# Mutations in a minibinder against a CRAL-TRIO domain-containing protein

The target, a CRAL-TRIO domain-containing protein from Schizophora: MTPQIRPLSANLQRIAIEELNEVPERLDADIETLRTWLKQQPHLRARIDDQFLVAFLRGCKFSLEKAKSKLDKFYTLRTRYPDFYTIRDVDSQRLHELLRLGVGLRLPRPLHDDGPRIIYVRPGSYAADKYTFEEIMGVSHALSALSLQHDDYAVIYGCLLILDFSGYTAAHLLQFTPSIVKKMSVFAEEAMPIRDKGRHMINTNAVFERGFNLMHSLLPAKEQSRISVHGSNLESLYKHIPQKYLPTHLGGEQGTIEELKQQTWDIFTEQREYLRAEANYGVDETLRPAGQSCDYESIFGVDGSFRKLDFD

The starting binder, 68 residues long: MSEKEKYEKRILEALEEVIEKLEEEKARGNDDLFKALDDIIDELPDDVRENVRALMQLIIYYFGNKDN

This is the structural model for those sequences.
């Protein structure tokens, strides 16, 4: 009996088997292997419940070594930079204010009702003179991590992002540093077990659109098909995401911005104690076994040279 | 215009100049555009260089998660 794992719909179970290498007869053993490994890591104080562990296995396509590496990074980054990766006080008025901004909004229906979770991101929806990007990202990263607990579509199919640049200004842009960009990238690539299934940029200004189109032209053809810059052209967006799966102001049926903000608040409220318990977990680097050192100063202190990038 | 707003305008103009120069390098058939990007940014004035570098990194970030 596996009482702490949500049963999957037939289609989600098929995708987990066919694309993620899940073997239902081995699932309990796979989870127990990962749990046993975590208990043997003196530096890690990690969640070990079945639903949390299965999310990492599924997101890592049942590569045990990848799941171990991501679990270590997930807690290491959240311990090292808690303001950027997690919520430190679920009761603070500041947190509640940040939640109501609705910078990142989960859409209630996955693509085609059986596909990736759509996340609607509004980077310009906060007052840059009142809020910092770091505190916005702390909330966003915490809510993304919370989806491991409740969103099988995000874990199994991945996420599809719509980035709406309405209201985005130079003041927002100037909040970014090379360190911030690296912290975003490292978390997404090395710590989170949720795969990125594509990105759609809308309402871009002319300078950003030129930069985006230039970078898009440098991608391999496979990646070009996953990333689209639509500008103000909603008909172009609709060719990739049928209109009904979009928020009301984009011509769809997924709710108004205020309704989507309320959904975020409802999820937070239901999961408030789960989030409070995050303070019990983390990393004690003084206990990390010899030969496993991680030099985050070196990783985040790189000069930011572009010469090392390779899209091949 | 405040000093902050003047600086913001300089940053956007510098970013646009970097993008334009990189478009020119692509049009010339330069196969190593990321090296060209480093060289273009290195020529920027000190007071904008690192902020423009961060903005280009952010643009690249929006394209940049490789699958496992």
């Amino acid at each position: 009996m596996t009482p702490q794992i949500r049963p999957l719909s037939a289609n989600l179970q098929r995708i987990a088997i066919e694309e993620l290498n899940e073997v239902p007869e081995r699932l309990d053993a796979d989870i127990e292997t990962l749990r046993t490994w975590l208990k043997q890591q003196p530096h890690l104080r990690a969640r070990i419940d079945d639903q949390f562990l299965v999310a990492f296995l599924r997101g890592c396509k049942f590569s045990l070594e990848k799941a171990k590496s991501k679990l270590d990074k997930f807690y290491t980054l959240r311990t090292r930079y808690p303001d950027f990766y997690t919520i430190r006080d679920v009761d603070s008025q500041r947190l509640h204010e940040l939640l109501r901004l609705g910078v990142g909004l989960r859409l209630p229906r996955p693509l085609h009702d059986d596909g990736p979770r759509i996340i609607y991101v509004r980077p310009g929806s906060y007052a840059a003179d009142k809020y910092t990007f770091e505190e916005i990202m702390g909330v966003s990263h915490a809510l993304s991590a919370l989806s491991l607990q409740h969103d099988d579509y995000a874990v199994i199919y991945g996420c599809l992002l719509i980035l709406d640049f309405s209201g985005y200004t130079a003041a927002h842009l100037l909040q970014f540093t090379p360190s911030i960009v690296k912290k975003m990238s490292v978390f997404a690539e090395e710590a989170m077990p949720i795969r990125d299934k594509g990105r759609h940029m809308i309402n871009t200004n002319a300078v950003f659109e030129r930069g985006f189109n230039l970078m898009h032209s440098l991608l391999p053809a496979k990646e070009q098909s996953r990333i689209s810059v639509h500008g103000s052209n909603l008909e172009s967006l609709y060719k990739h995401i049928p209109q009904k799966y979009l928020p009301t102001h984009l011509g769809g049926e997924q709710g108004t911005i205020e309704e989507l903000k309320q959904q975020t608040w409802d999820i937070f409220t239901e999961q408030r104690e789960y989030l409070r318990a995050e303070a019990n977990y983390g990393v004690d680097e003084t206990l990390r076994p010899a030969g496993q050192s991680c030099d985050y100063e070196s990783i985040f202190g790189v000069d930011g040279s572009f010469r090392k990038l390779d899209f091949d | 215009m405040s000093e902050k707003e003047k600086y913001e305008k300089r940053i956007l103009e510098a970013l646009e100049e970097v993008i334009e120069k990189l478009e020119e390098e692509k049009a010339r058939g330069n196969d190593d555009l990321f090296k060209a990007l480093d060289d273009i940014i290195d020529e920027l004035p000190d007071d904008v260089r690192e902020n423009v570098r961060a903005l280009m990194q952010l643009i690249i970030y929006y394209f940049g998660n490789k699958d496992n």

The site was largely helical and hydrophobic, with charged residues such as R210 and R307 alongside. Binder helix 1 lay against target residues from A170 to L174 and from V207 to L214, helix 2 met F306 and its neighbours, and helix 3 reached F176, F208 and F212. Throughout, residues numbered above 68 belong to the target, and the rest to the binder.

All structures and outcomes were computed, and none was measured experimentally. Each round mutated the best design so far, called the parent.

Round 1. Against the parent, the variant with D38N and L55R lost on predicted affinity. D38 had hydrogen-bonded to target residues S305 through R307 and formed a salt bridge with R307, while L55 had touched L173. The variant could not be placed reliably, so the lost charge and the arginine at a hydrophobic contact both remained suspects.

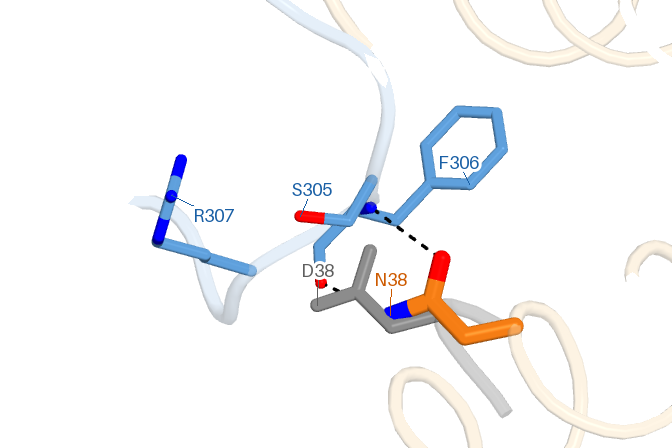
D38N, with the old side chain in gray, the new one in orange, and target residues S305, F306 and R307 in blue. Dashes in these pictures mark polar contacts in a single prediction; the text follows the consensus of the predictions, so the two can differ.

Round 2. In this binder, L37V did not appreciably alter predicted binding. The smaller valine kept leucine's contact with target F306, and the parent was retained.

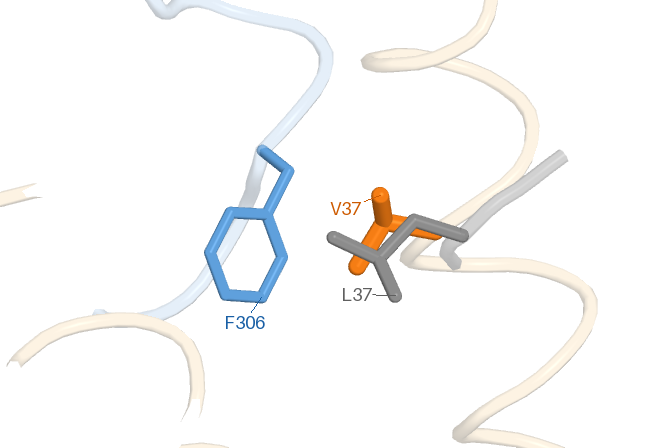
L37V beside target F306.

Round 3. In the model, L37D appeared to leave the binder no better or worse at binding. Aspartate made no lasting target contact, and binder D38 and M56 also stopped packing against F306. This suggested that the leucine contributed little, although it stayed in the parent.

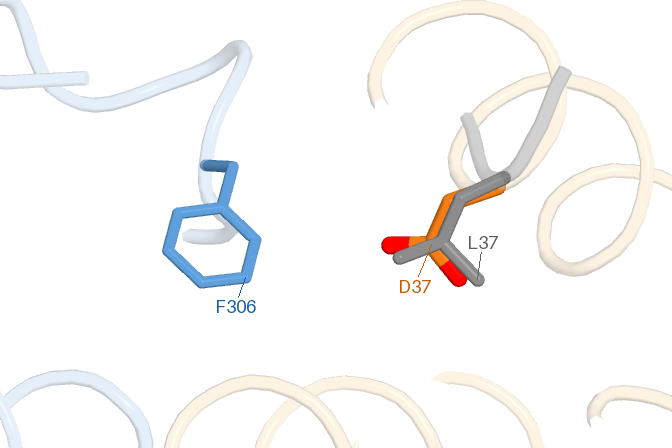
L37D beside target F306.

Round 4. E8V with I59K was a large loss for predicted binding. E8 had rested against target A170, A171 and L174, and I59 among F208, F212 and M215. No dependable complex emerged. Burying lysine in that hydrophobic cluster seemed the likelier cause, but the mutations were not separated.

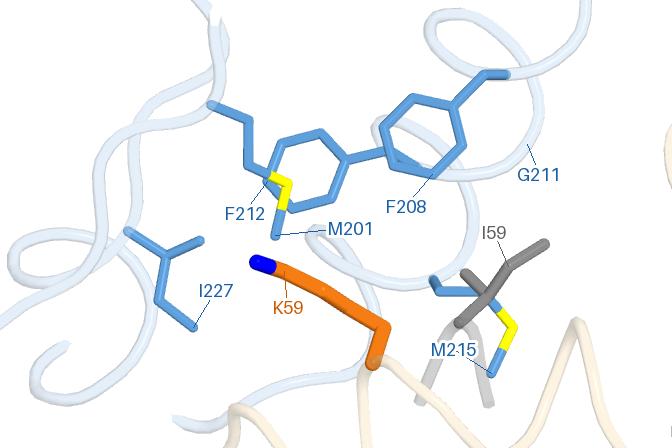
I59K with target residues including F208, F212 and M215.

Round 5. When N65F was applied, predicted binding went up sharply. In the binder's tail, asparagine had touched target E189, whereas phenylalanine settled against L218 and L219. Covering those leucines with an aromatic ring plausibly explained the gain. This variant became the parent.

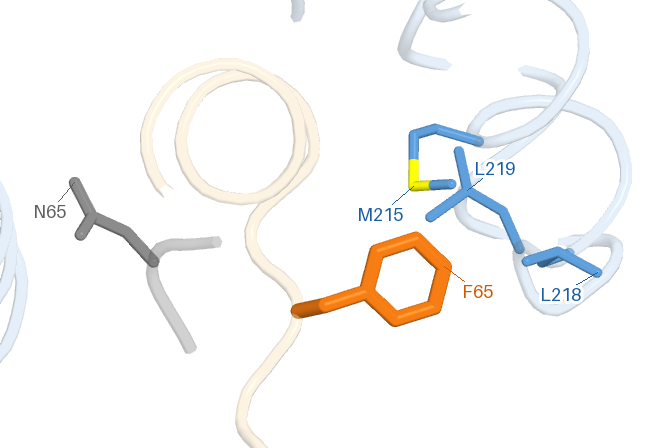
N65F near target M215, L218 and L219, with the old binder laid onto the new pose.

Round 6. The variant carrying I11W, E16F and L22Y lost heavily to the parent on predicted affinity. In helix 1, I11 had met target L174, E16 had paired with R210, and L22 had touched L214. Three bulky rings may have crowded this face, but the modelled arrangement was too uncertain to tell.

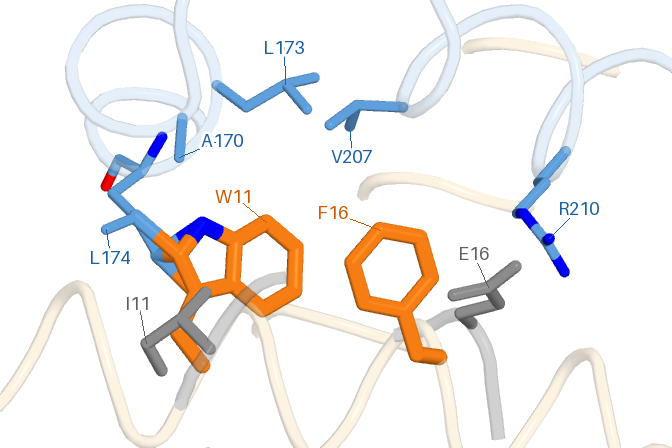
E16F and I11W with target A170, L173, L174, V207 and R210.

Round 7. In this binder, L58F greatly reduced predicted binding. Both side chains reached from helix 3 to target F176. Elsewhere, binder F63 lost V229, while I59 gained M215 and K66 gained D312. The ring may have fitted poorly, but the contacts did not explain so large a drop.

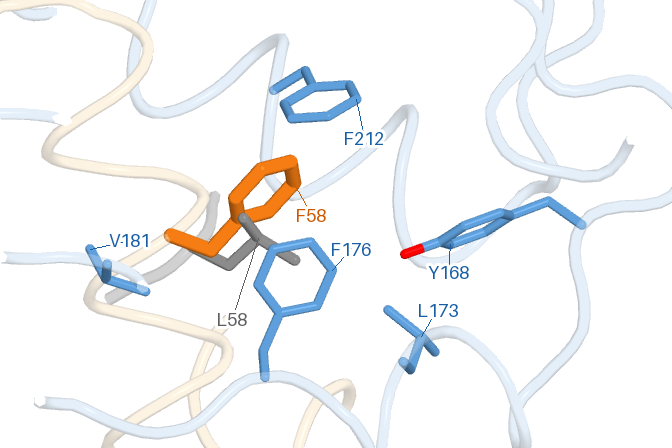
L58F among target Y168, L173, F176, V181 and F212.

Round 8. In the model, E23D appeared to leave the binder much worse at binding. Glutamate had formed a salt bridge with target R210 and leaned on L214, while the shorter aspartate only grazed L214. Earlier in helix 1, Y7 lost L174 and E8 lost A170 and A171, hinting that the helix had shifted. Which change mattered was unclear.

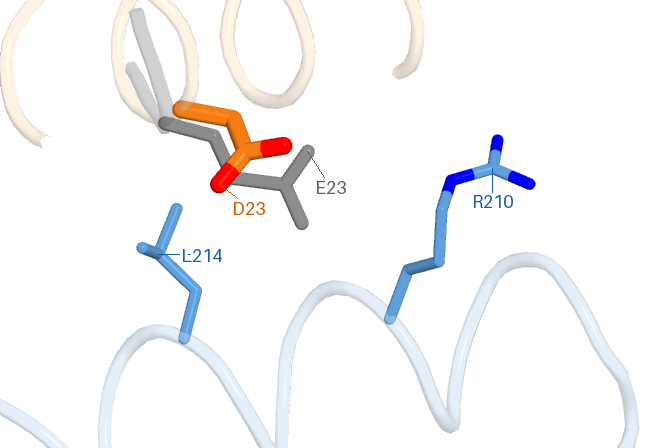
E23D beside target R210 and L214.

Round 9. F63A with D67L was a gain for predicted binding. Alanine gave up the ring's contacts with target M201, L219, I227 and V229, but kept F212, M215 and H216 and added a backbone hydrogen bond to H216. Where D67 had lacked a steady partner, leucine lay against V181 and L309, with a backbone hydrogen bond to S185. Neither mutation could be credited alone, and both were carried forward.

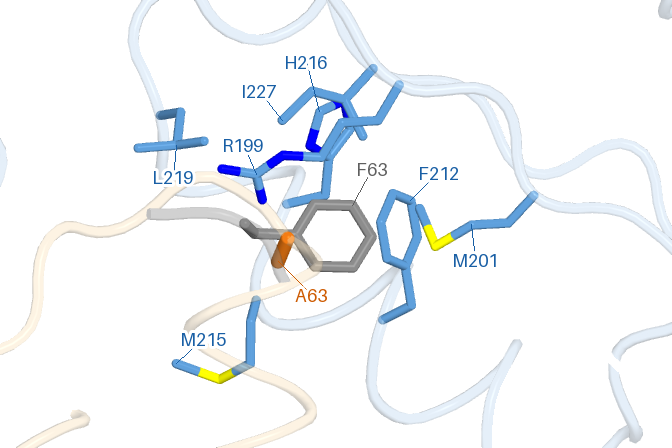
F63A with target residues including M201, F212, M215 and H216.

Round 10. When L55A, Q57M and Y62L were applied, predicted binding went up. A55 still touched target L173. M57 lost glutamine's hydrogen bond to G304 but packed against that residue and K182, keeping P178, V181 and F306. L62 let go of L163, F165 and M201 while retaining F208 and the backbone hydrogen bond to R199. Smaller or less polar side chains may together have seated helix 3 better. All three entered the parent.

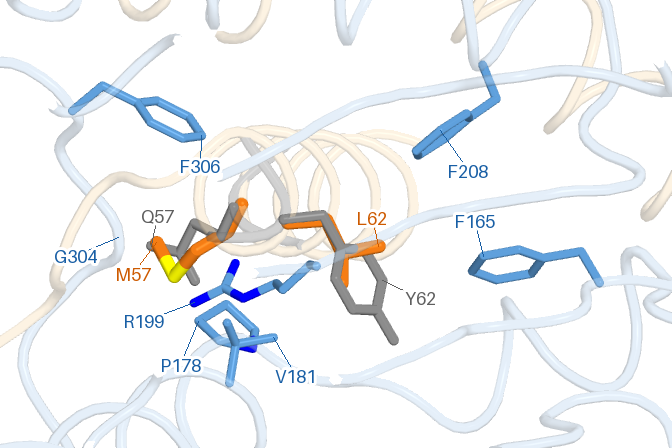
Y62L and Q57M with target residues including P178, V181, R199, F208 and F306.

Round 11. Against the parent, the variant with E16Y, M57W and L58V lost on predicted affinity. Y16 replaced a salt bridge to target R210 with a hydrogen bond. W57 added L309 and a hydrogen bond to the G304 backbone, and V58 added L173. The missing charge pair, or packing lost at binder L12, K26 and A54, may have outweighed these additions.

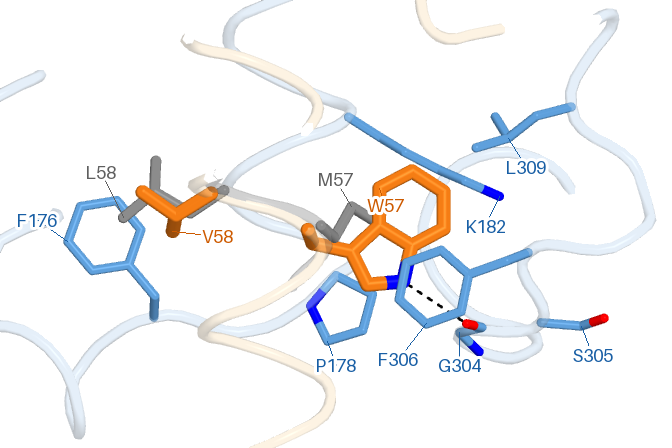
M57W and L58V with target residues including F176, P178, G304 and L309.

Round 12. In this binder, E8K left predicted binding essentially unchanged. Lysine kept glutamate's contact with target A170 and added A171, suggesting that charge mattered little beside these alanines. The parent stood.

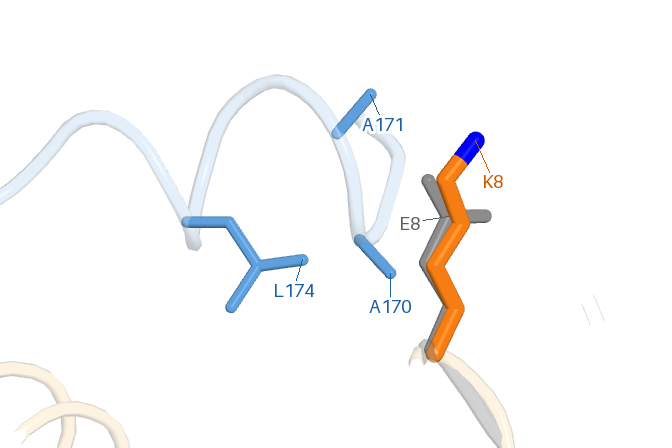
E8K near target A170, A171 and L174.

Round 13. In the model, A54G with K66S appeared to make the binder neither better nor worse at binding. Glycine only brushed target F176, T177 and P178, where alanine had packed. Serine exchanged lysine's salt bridge to E189 for a hydrogen bond and lost D312. Those interactions seemed dispensable, but neither mutation was kept.

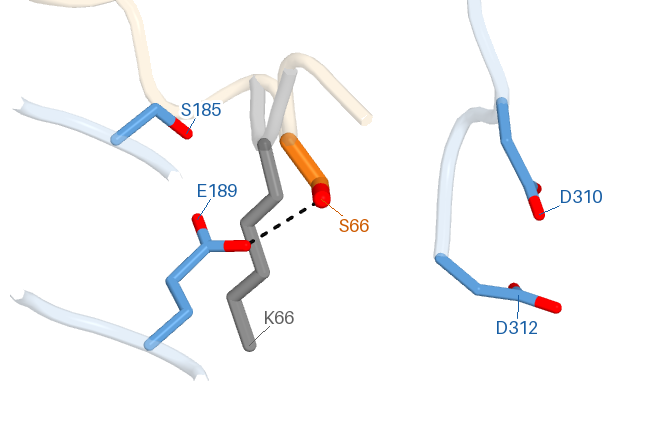
K66S with target S185, E189, D310 and D312.

Round 14. L15K with G64R was a large loss for predicted binding. Position 15 remained in faint contact with target L173 and V207, while nearby Y7 and I11 lost L174. Where glycine had scarcely met the target, R64 formed salt bridges with D196 and E223 but approached the positive R199. That repulsion, lost glycine flexibility or a lysine unsettling helix 1 could each have contributed.

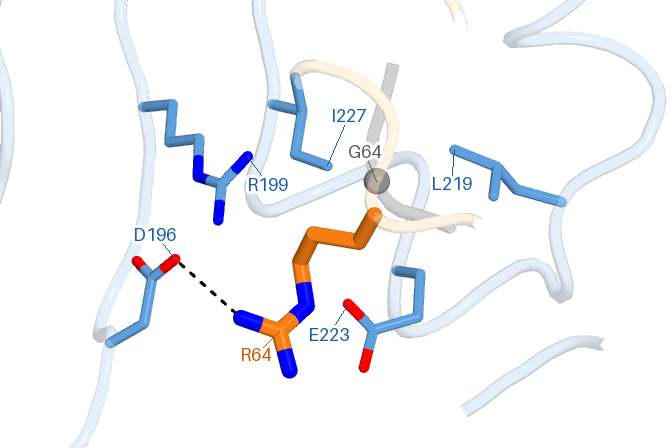
G64R among target D196, R199, L219, E223 and I227.

Round 15. When F34L was applied, predicted binding stayed flat. Leucine kept target F306 and traded M215 and F311 for L309, so an aliphatic side chain apparently sufficed at this helix 2 position. The parent kept F34.

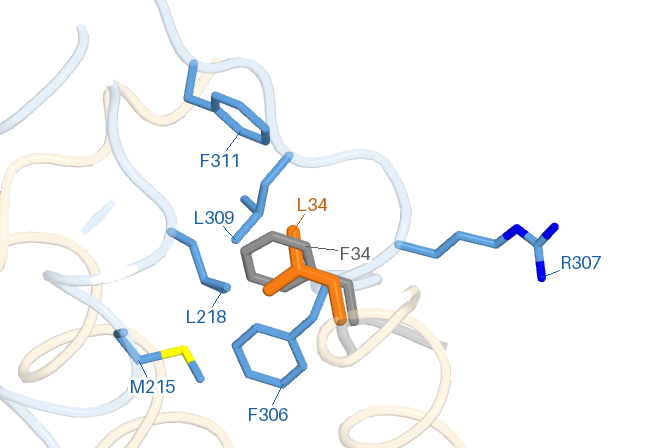
F34L with target residues including M215, F306, L309 and F311.

Round 16. Against the parent, the M56Y variant tied on predicted affinity. Tyrosine lay against target F306 as methionine had, suggesting room for a ring at this point on helix 3. It was not carried forward.

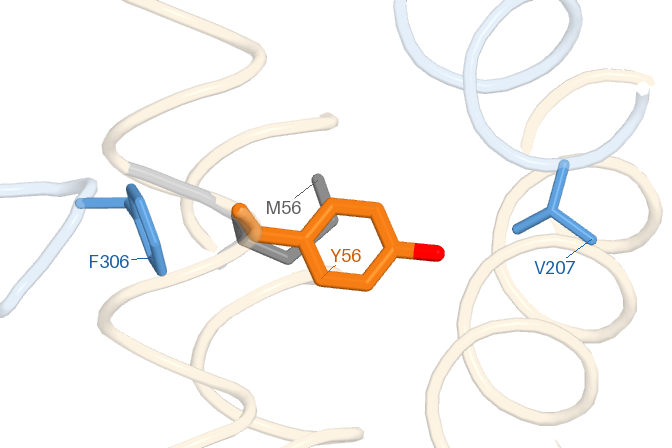
M56Y with target V207 and F306.

Round 17. In this binder, E23N made no clear difference to predicted binding. Asparagine kept target L214 but lacked the salt bridge to R210. That bridge therefore seemed optional, and its loss an insufficient explanation for E23D, although the parents differed. E23 stayed.

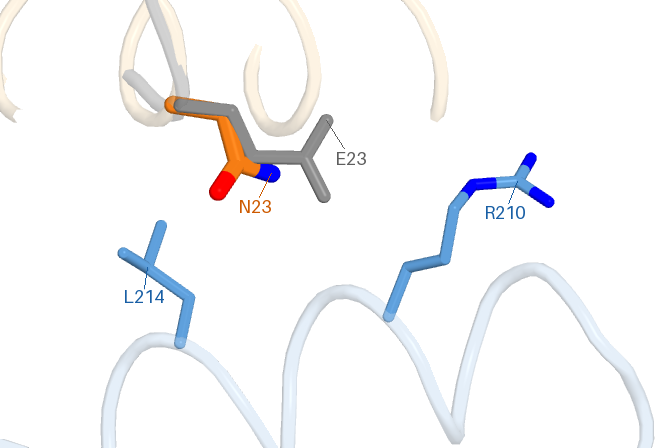
E23N beside target R210 and L214.

The best design overall came from round 10. It carried L55A, Q57M, Y62L, F63A, N65F and D67L, and was predicted to bind far better than the start.

Its sequence: MSEKEKYEKRILEALEEVIEKLEEEKARGNDDLFKALDDIIDELPDDVRENVRAAMMLIIYLAGFKLN

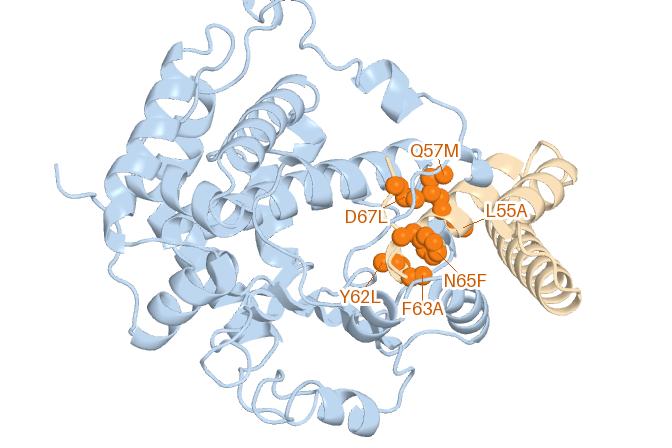
The final complex, with the target in pale blue, the binder in pale orange, and side chains that differ from the start as orange spheres.

For this target, the predictions favored a hydrophobic face running along helix 3 and into the tail. The clearest preference was phenylalanine at binder position 65, against target L218 and L219. Leucine was strongly preferred to phenylalanine at 58, beside F176. Alanine at 63 with leucine at 67 was favored as a pair, and alanine at 55, methionine at 57 and leucine at 62 as a trio, so larger side chains were not always better.

The predictions also favored keeping I59 against target F208, D38 paired with R307, E16 paired with R210, and aliphatic residues along helix 1, though that evidence came only from combined mutations. Positions 8, 34, 37, 54, 56 and 66 tolerated the substitutions tried, while 23 accepted asparagine but not aspartate. The combinations to avoid, as modelled, were those that loaded helix 1 with aromatic rings, put positive charge at the hydrophobic positions 15, 55 or 59, or placed arginine at 64 beside target R199.